The target was a BlaI/MecI/CopY family transcriptional regulator from Cytophagales: MEALNHSEETIMRILWDIGEGVVHDIIARLSDPKPPYTTVSSIIRVLEKKGYVLHKAYGRTYVYLPAISKEEYGKRSFTDLVGYYFNGSPKNVLSFLVEENELKEDELEELRQLIEKFNQNKPAQE

The starting antibody Fv, with heavy (HC) and light (LC) chains each numbered sequentially, was: VH: QVQLVQSGAEVKKPGASVKVSCKASGYTFTDYLIHWVRQAPGQGLEWMGYIDPEDGATKYNEKFKGKATMTSDTSASTAYMELSSLRSDDTAVYYCARSYGDEPYAMDYWGQGTTVTVSS VL: DIVMTQSPSTLSASVGDRVTITCKASQSIYPPLAWYQQKPGKAPKLLISDATTLQSGVPSRFSGSGSGTEFTLTISSLQPDDFATYFCQQYFDYPATFGQGTKLEIK

Predicted complex (target, then binder):
């Protein structure tokens, strides 16, 4: 699946927030000064071609909606980042965060508890 | 089954006017814009403007403002374009074509064209 | 106004040839770009919409590609029925504008 550029991602974030809308609904949520209608419409058509957006036809008007959830996009983006920069290892991401002091003491304790809970639910190895 | 059928060829003298019709069938007339496109002899295609049959709104290419007047009759599923103050350089084939309503779309069906000849 | 420039203006080719026609826009317009075929005395016929979408009933030997400012129409194996004039057209912004046309002639 092709990556999103900044403008495309901005529009996707609006669609994820509103669920669905016509082009004017999307424009209404963009920063001033508002881009021209045709600029926004063309980006939405690019998003359709990339597989991120679908439309529903109501008479002569299209209502646009996400084809891929915010959560699914986030998972793919994180997986790609981990694969490319962290050798496919979530452990390497955690090591980086620990080494860079990006985890607070309470967050470390929460992770410890989460790992403990996972180990308690792990099937017995016999 | 979608058709756009235009009125027949016209021969006019300079200074006259002409009204070309474009009758639509096989689809919901008010769901589509009707565009008018000019092709002078041996030349390319030139967009003149559109009419939106839903509310009668028009958009004209600046080059043709004052020359062309676009109207429609939804009860007859027919669009019209009137050319005024004809000159010899208005000699061309004039096409109508439709595009889907509220979004920019390609012109998927075209009328057969109407030849307008302006000569002394 | 967005200027559309086609090349070449005339193309001579034989049946079975692969041919390409190029259309350049004066600004970025992807994807609202169409390709039309016009035979003498006939109205244009839509072949490709949104740069790459083949219209229903158009043979699969026709394809469109490109993005940004440069677009191509390709006929993979030229047939006798394909000798015609081809136009690109942007519908990104009004006024809609056409390329000057490419006449495809039998060699």
């Amino acid at each position: 699946m092709e990556a999103l550029n900044h403008s495309e991602e901005t529009i996707m974030r609006i669609l994820w927030d509103i669920g669905e809308g016509v082009v004017h609904d999307i424009i209404a949520r963009l920063s001033d000064p508002k881009p021209p209608y045709t600029t926004v419409s063309s980006i939405i058509r690019v998003l359709e071609k990339k597989g991120y957006v679908l439309h529903k036809a109501y008479g002569r008007t299209y209502v646009y909606l996400p084809a891929i959830s915010k959560e699914e996009y986030g998972k793919r983006s994180f997986t790609d980042l981990v694969g490319y920069y962290f050798n496919g290892s979530p452990k390497n991401v955690l090591s980086f965060l620990v080494e860079e002091n990006e985890l607070k003491e309470d967050e470390l304790e929460e992770l410890r508890q989460l790992i403990e809970k996972f180990n308690q639910n792990k099937p017995a190895q016999e | 089954q979608v058709q756009l059928v235009q009125s027949g060829a016209e021969v006019k003298k300079p200074g006259a006017s002409v009204k070309v019709s474009c009758k639509a069938s096989g689809y919901t007339f008010t769901d589509y814009l009707i565009h008018w496109v000019r092709q002078a002899p041996g030349q390319g295609l030139e967009w003149m403007g559109y009419i939106d049959p839903e509310d009668g709104a028009t958009k004209y290419n600046e080059k043709f403002k004052g020359k062309a007047t676009m109207t429609s009759d939804t009860s007859a599923s027919t669009a019209y374009m009137e050319l005024s103050s004809l000159r010899s350089d208005d000699t061309a084939v004039y096409y109508c074509a439709r595009s889907y309503g509220d979004e920019p779309y390609a012109m998927d069906y075209w009328g057969q064209g109407t030849t307008v000849t302006v000569s002394s | 106004d967005i200027v559309m420039t086609q090349s070449p203006s005339t193309l001579s080719a034989s049946v079975g040839d692969r041919v390409t026609i190029t259309c350049k826009a004066s600004q970025s317009i992807y994807p609202p770009l169409a390709w039309y075929q016009q035979k003498p005395g006939k109205a244009p016929k839509l072949l490709i919409s949104d740069a790459t979408t083949l219209q229903s009933g158009v043979p699969s030997r026709f394809s469109g590609s490109g993005s940004g400012t440069e677009f191509t129409l390709t006929i993979s194996s030229l047939q006798p029925d394909d000798f015609a004039t081809y136009f690109c057209q942007q519908y990104f912004d009004y006024p809609a504008t056409f390329g000057q046309g490419t006449k495809l002639e039998i060699k």

All structures were modeled, and every statement about binding is a prediction drawn from them rather than a measurement.

The first design combined LC p.Pro31Ile and LC p.Pro32Leu in CDR-L1. LC Pro31 had rested against target Ser42, Arg45, Val46 and Lys49, whereas LC Pro32 only grazed Ser42 and Arg45. Relative to the start, the edits made the Fv a better predicted binder. LC Ile31 kept contact with target Arg45 and Val46, and LC Leu32 packed against Ser42 and Arg45. LC Tyr30 shifted from target Val46 to Thr39 and Ser42. The larger aliphatic side chains probably fitted this helical surface better, and the design became the current lead.

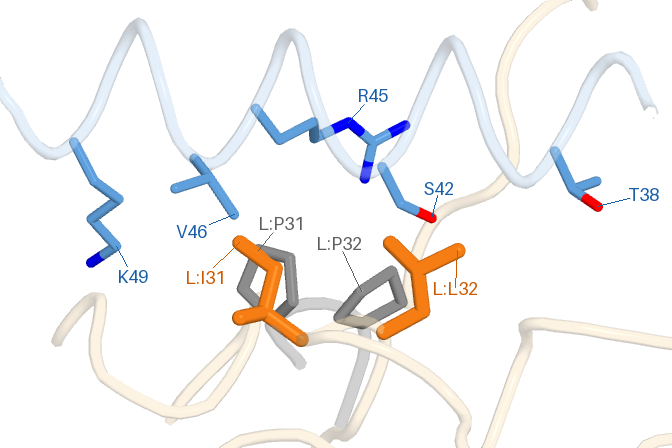
LC p.Pro31Ile and LC p.Pro32Leu, with old side chains in gray, new ones in orange, and target residues including Ser42, Arg45 and Val46 in blue. Only one of the repeated predictions is pictured each time, with dashes for its possible hydrogen bonds; only those that persist from model to model count as bonds in the text.

HC p.Thr30Val (CDR-H1) was paired with HC p.Asp102Lys (CDR-H3). HC Thr30 had made a backbone hydrogen bond to target Arg60, while HC Asp102 formed a salt bridge with that arginine and hydrogen bonds to target Tyr37 and Thr61. The edits were predicted to disfavor binding strongly. No reliable pose emerged, plausibly because the lysine brought a positive charge toward the arginine.

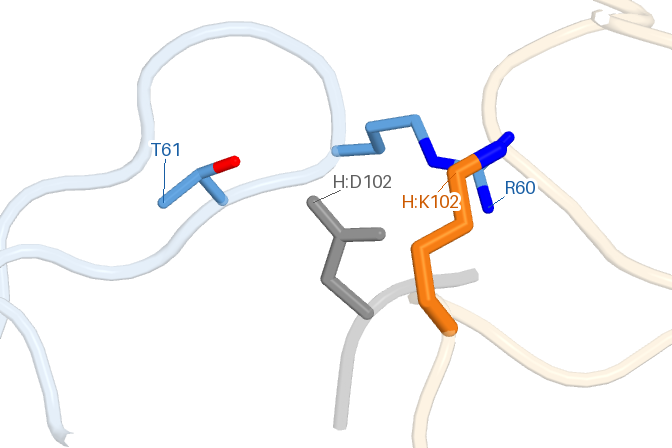
HC p.Asp102Lys, overlaid on the current lead's pose beside target Arg60 and Thr61.

Another design carried HC p.Pro104Ser (CDR-H3) and LC p.Ile31Gly. The proline had touched target Thr38 and made a backbone hydrogen bond to Arg45, and the isoleucine lay against target Arg45 and Val46. The variant was predicted to perform far worse than the current lead. It could not be placed with confidence; lost nonpolar surface and looser loops may both have contributed.

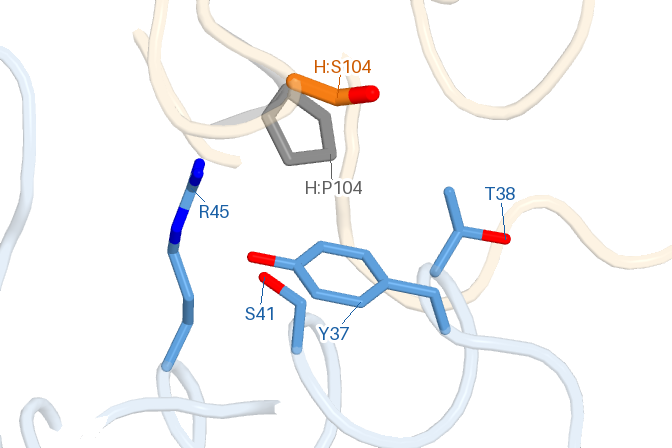
HC p.Pro104Ser, overlaid on the current lead's pose near target Thr38 and Arg45.

HC p.Glu103Gln (CDR-H3) and LC p.Asp50Gly (CDR-L2) replaced a glutamate hydrogen-bonded to target Tyr37 and Ser41 and an aspartate salt-bridged to target Arg45. Relative to the current lead, they made the Fv a much poorer predicted binder. Its pose was uncertain. Removing two carboxylates probably weakened the attraction to the site's basic residues.

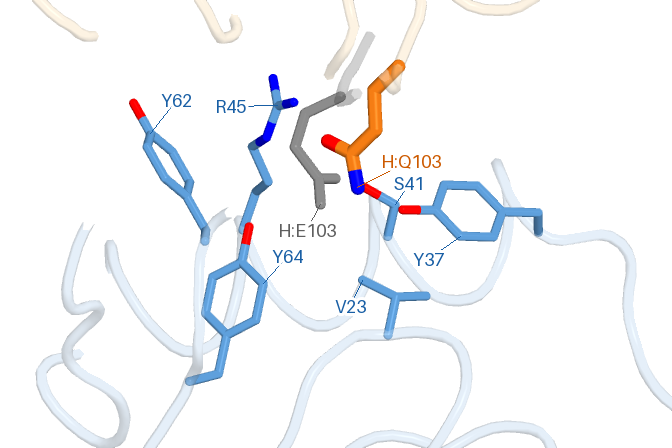
HC p.Glu103Gln, overlaid on the current lead's pose near target Tyr37, Ser41 and Arg45.

HC p.Thr30Glu and HC p.Glu103Trp altered the threonine whose backbone bonded to target Arg60 and the glutamate that bonded to target Tyr37 and Ser41. In the model, the pair strongly disfavored binding. No dependable complex was obtained. The bulky indole may have been unable to reproduce the glutamate's polar contacts, although its effect was not isolated.

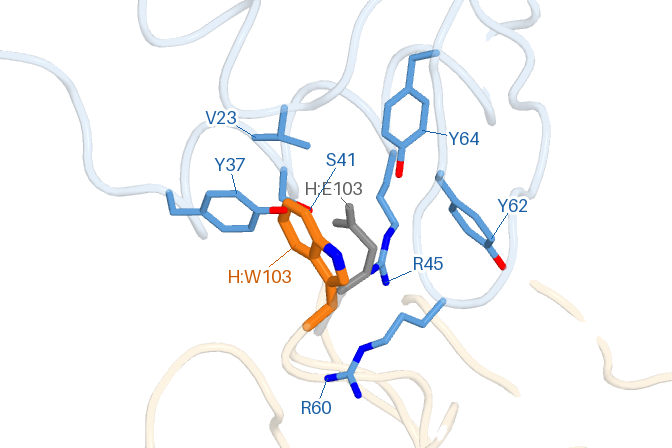
HC p.Glu103Trp, overlaid on the current lead's pose near target Tyr37, Ser41 and Tyr64.

HC p.Gly101Glu (CDR-H3) was combined with LC p.Tyr91Trp (CDR-L3). The glycine backbone had hydrogen-bonded to target Arg60, and the tyrosine only brushed target Arg45. The variant was expected to perform worse than the current lead. It adopted a different pose, in which LC Trp91 lay against target Arg60 and made a backbone hydrogen bond to it, while HC Glu101 found no steady partner. The original arrangement may have lacked room for the larger side chains.

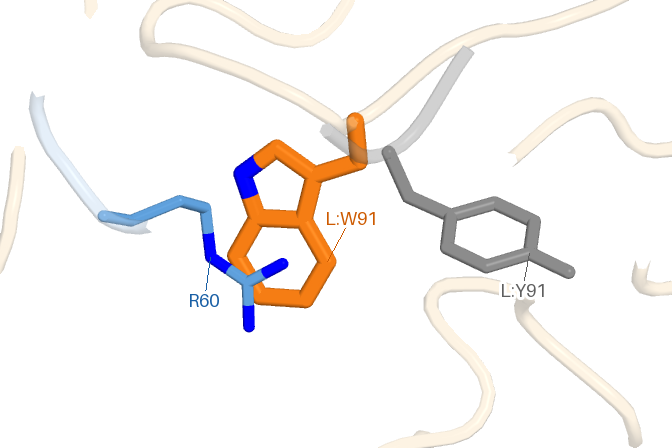
LC p.Tyr91Trp beside target Arg60, with the current lead overlaid on the variant's pose.

HC p.Pro104Val and LC p.Asp50Thr changed two partners of target Arg45: the proline, which also touched target Thr38, and the salt-bridging aspartate. The edits made the Fv a far poorer predicted binder than the current lead. No pose could be trusted. Threonine lacks the charge for a salt bridge, and valine probably could not hold the loop as proline had.

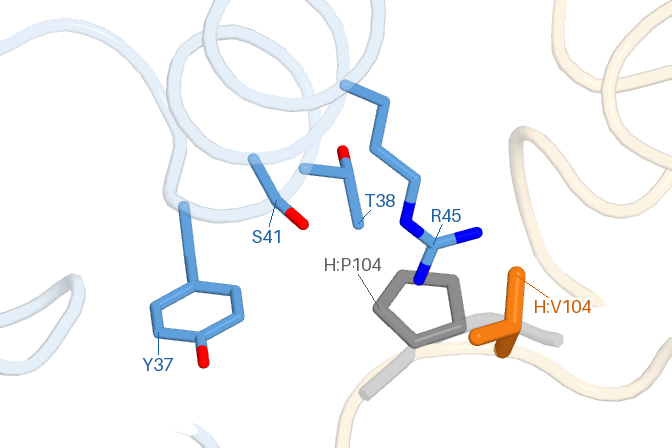
HC p.Pro104Val, overlaid on the current lead's pose near target Thr38 and Arg45.

HC p.Tyr100Gln (CDR-H3) accompanied LC p.Ile31Tyr. HC Tyr100 had packed against target Arg60 and Tyr62 and hydrogen-bonded to the backbone of Gly59, Arg60 and Thr61; LC Ile31 contacted target Arg45 and Val46. The edits were computed to disfavor binding strongly. The Fv had no convincing placement, perhaps reflecting lost aromatic packing at the target loop, crowding at the helix, or both.

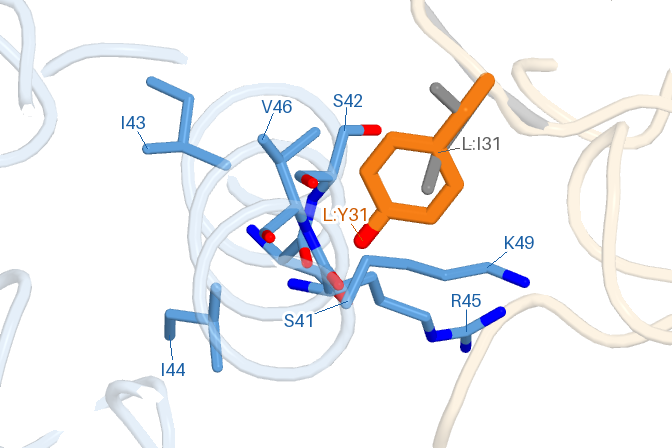
LC p.Ile31Tyr, overlaid on the current lead's pose near target Ser42, Arg45, Val46 and Lys49.

HC p.Tyr100Pro and HC p.Pro104Asp replaced the tyrosine lying along target Gly59 to Tyr62 and the proline contacting target Thr38 and Arg45. The variant was predicted to perform much worse than the current lead. Its binding mode was unresolved. Moving a proline within CDR-H3 could have distorted the loop, in addition to the loss of the aromatic ring.

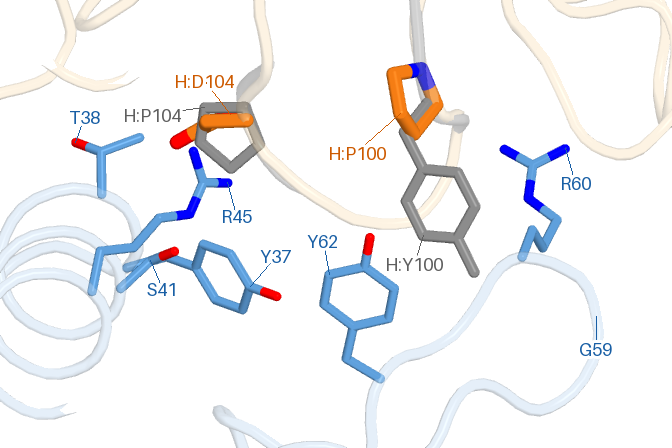
HC p.Tyr100Pro and HC p.Pro104Asp, overlaid on the current lead's pose near target Thr38, Arg45, Arg60 and Tyr62.

HC p.Tyr105Arg (CDR-H3) was paired with LC p.Thr52Asp (CDR-L2). In the current lead, the tyrosine only grazed target Arg45, and the threonine hydrogen-bonded to target Lys49. The edits made the Fv a far better predicted binder. LC Asp52 packed against target Lys49 and formed a salt bridge with it, while HC Arg105 lay against target Tyr62 and Arg45 despite the latter's like charge. HC Glu103 gained packing with target Val23 and Tyr37 and exchanged its hydrogen bond to Tyr37 for one to Tyr64. The salt bridge and added packing probably outweighed any repulsion and the loss of hydrogen bonds from HC Tyr100 and Gly101, although neither edit was tested alone. This design became the current lead.

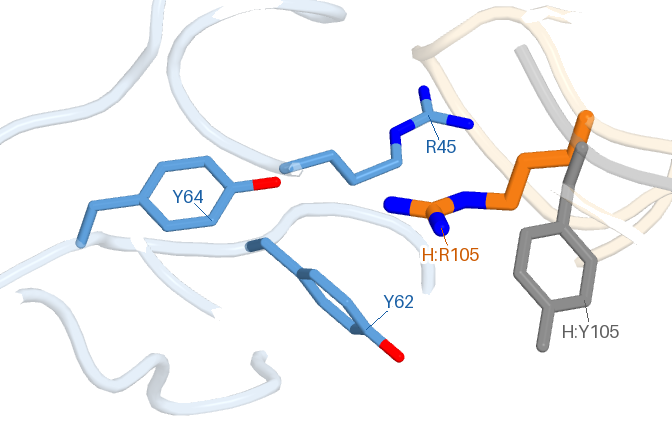
HC p.Tyr105Arg beside target Arg45, Tyr62 and Tyr64.

LC p.Tyr30Phe (CDR-L1) was combined with LC p.Asp50Ser. The tyrosine had rested on target Thr39 and Ser42, and the aspartate made a salt bridge to target Arg45 and a backbone hydrogen bond to Lys49. The pair strongly disfavored predicted binding. No reliable pose was found. Loss of the salt bridge was a plausible cause, as in the other designs that neutralized LC Asp50, but the missing tyrosine hydroxyl may also have mattered.

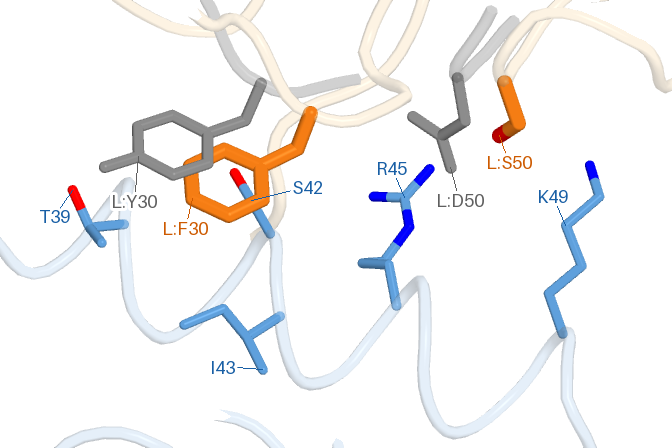
LC p.Tyr30Phe and LC p.Asp50Ser near target Thr39, Ser42, Arg45 and Lys49.

HC p.Asp52Thr (CDR-H2) and HC p.Arg105Gly replaced a salt-bridge partner of target Arg60 and the arginine lying against target Arg45 and Tyr62. In the model, the variant performed worse than the current lead. HC Thr52 scarcely reached target Arg60, and HC Gly105 only brushed target Arg45. HC Asp55 formed a substitute salt bridge with target Arg60, but this apparently did not compensate, and HC Thr30 and Asp31 lost contacts with that residue.

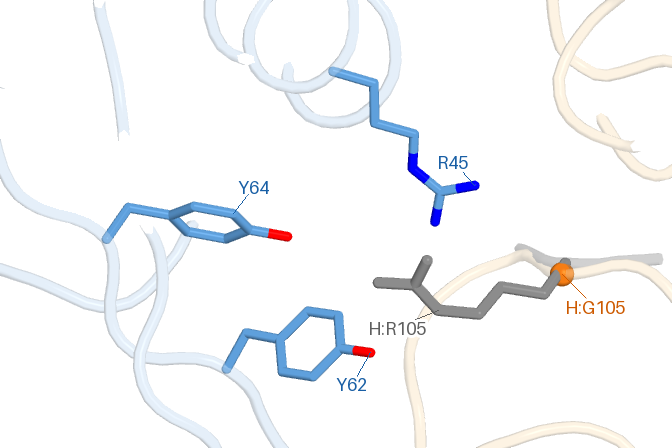
HC p.Arg105Gly beside target Arg45, Tyr62 and Tyr64.

HC p.Tyr100Gly was paired with the reversion HC p.Arg105Tyr. HC Tyr100 had bonded to the target Gly59 backbone and packed against Arg60 and Tyr62, while HC Arg105 contacted target Arg45 and Tyr62. Relative to the current lead, the edits made the Fv a poorer predicted binder. HC Tyr105 packed against and hydrogen-bonded to target Tyr62, but HC Gly100 made no steady contact, and HC Glu103 lost packing with target Val23 and Tyr64. Reduced packing across CDR-H3 was the likely cost.

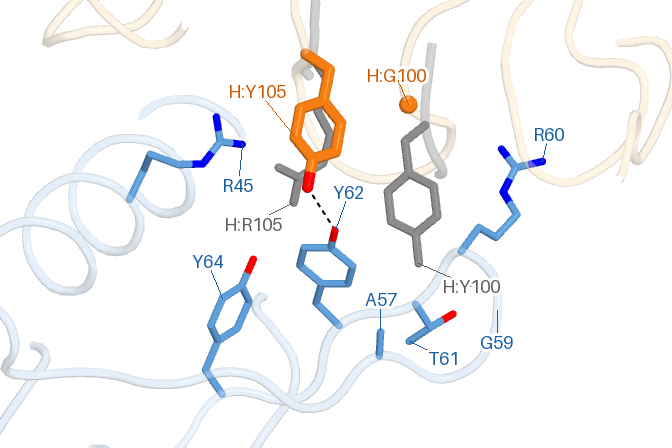
HC p.Tyr100Gly and HC p.Arg105Tyr near target Arg45, Gly59, Arg60 and Tyr62.

HC p.Tyr100Phe and HC p.Arg105Ala altered the same two residues, which together contacted target Arg45, Gly59, Arg60 and Tyr62. The edits were predicted to disfavor binding. HC Phe100 preserved the ring packing but, lacking a hydroxyl, lost the bond to target Gly59. HC Ala105 hardly reached target Arg45, and HC Glu103 again lost contacts with target Val23 and Tyr64. The hydroxyl, the long arginine side chain, or both therefore seemed useful.

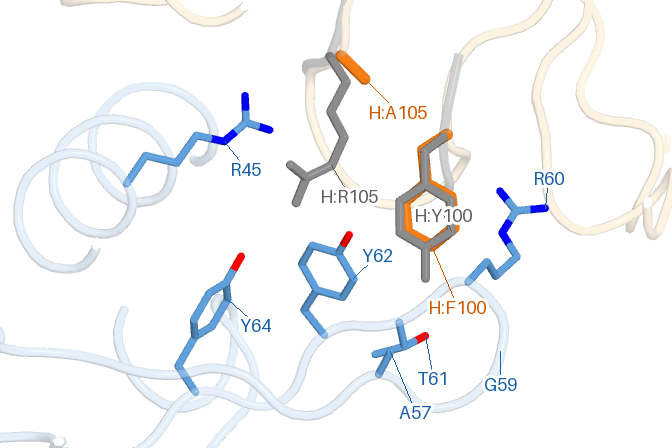
HC p.Tyr100Phe and HC p.Arg105Ala near target Arg45, Gly59, Arg60 and Tyr62.

HC p.Thr30Glu was combined with HC p.Gly101Ser. The threonine backbone had hydrogen-bonded to target Arg60, which the glycine only grazed. The variant was predicted to perform far worse than the current lead. HC Glu30 kept the backbone bond and HC Ser101 added a hydrogen bond to target Arg60, whereas HC Asp102 lost its backbone-to-backbone bond there. HC Glu103 gained a salt bridge to target Arg45 and lost packing with Val23. These mixed changes did not explain so large a decline.

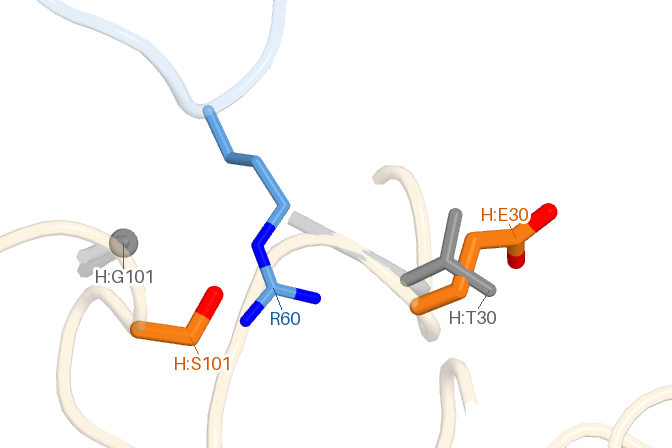
HC p.Thr30Glu and HC p.Gly101Ser beside target Arg60.

The best design overall carried LC p.Pro31Ile, LC p.Pro32Leu, LC p.Thr52Asp and HC p.Tyr105Arg. It was predicted to bind far better than the start, with moderate confidence in the modeled interface. Its sequence was: VH: QVQLVQSGAEVKKPGASVKVSCKASGYTFTDYLIHWVRQAPGQGLEWMGYIDPEDGATKYNEKFKGKATMTSDTSASTAYMELSSLRSDDTAVYYCARSYGDEPRAMDYWGQGTTVTVSS VL: DIVMTQSPSTLSASVGDRVTITCKASQSIYILLAWYQQKPGKAPKLLISDADTLQSGVPSRFSGSGSGTEFTLTISSLQPDDFATYFCQQYFDYPATFGQGTKLEIK

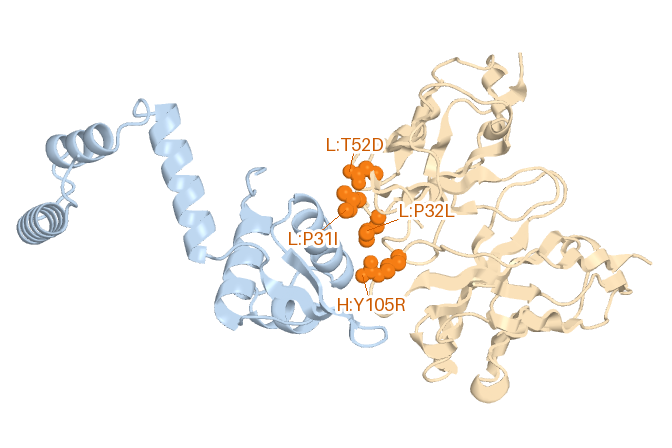
The final complex, with the target in pale blue, the Fv in pale orange, and side chains differing from the start as orange spheres.

Overall, the predictions favored acidic side chains facing the target's basic residues: HC Asp52, Glu54 and Asp102 around target Arg60, LC Asp50 at target Arg45, and LC Asp52 at target Lys49. Along the target's helical surface from Thr38 to Val46, they favored aliphatic residues at LC 31 and 32, flanked by the aromatic LC Tyr30 and Phe92. The preferred CDR-H3 had tyrosine at HC 100 against target Gly59, Arg60 and Tyr62, glutamate at HC 103 among target Tyr37, Ser41 and Tyr64, and a long arginine at HC 105 against target Arg45 and Tyr62. The predictions argued against neutralizing or reversing interface carboxylates, replacing packing side chains with glycine or alanine, and altering HC Thr30, Gly101 or Pro104. Because every design carried two edits, each preference at a single position remained an inference.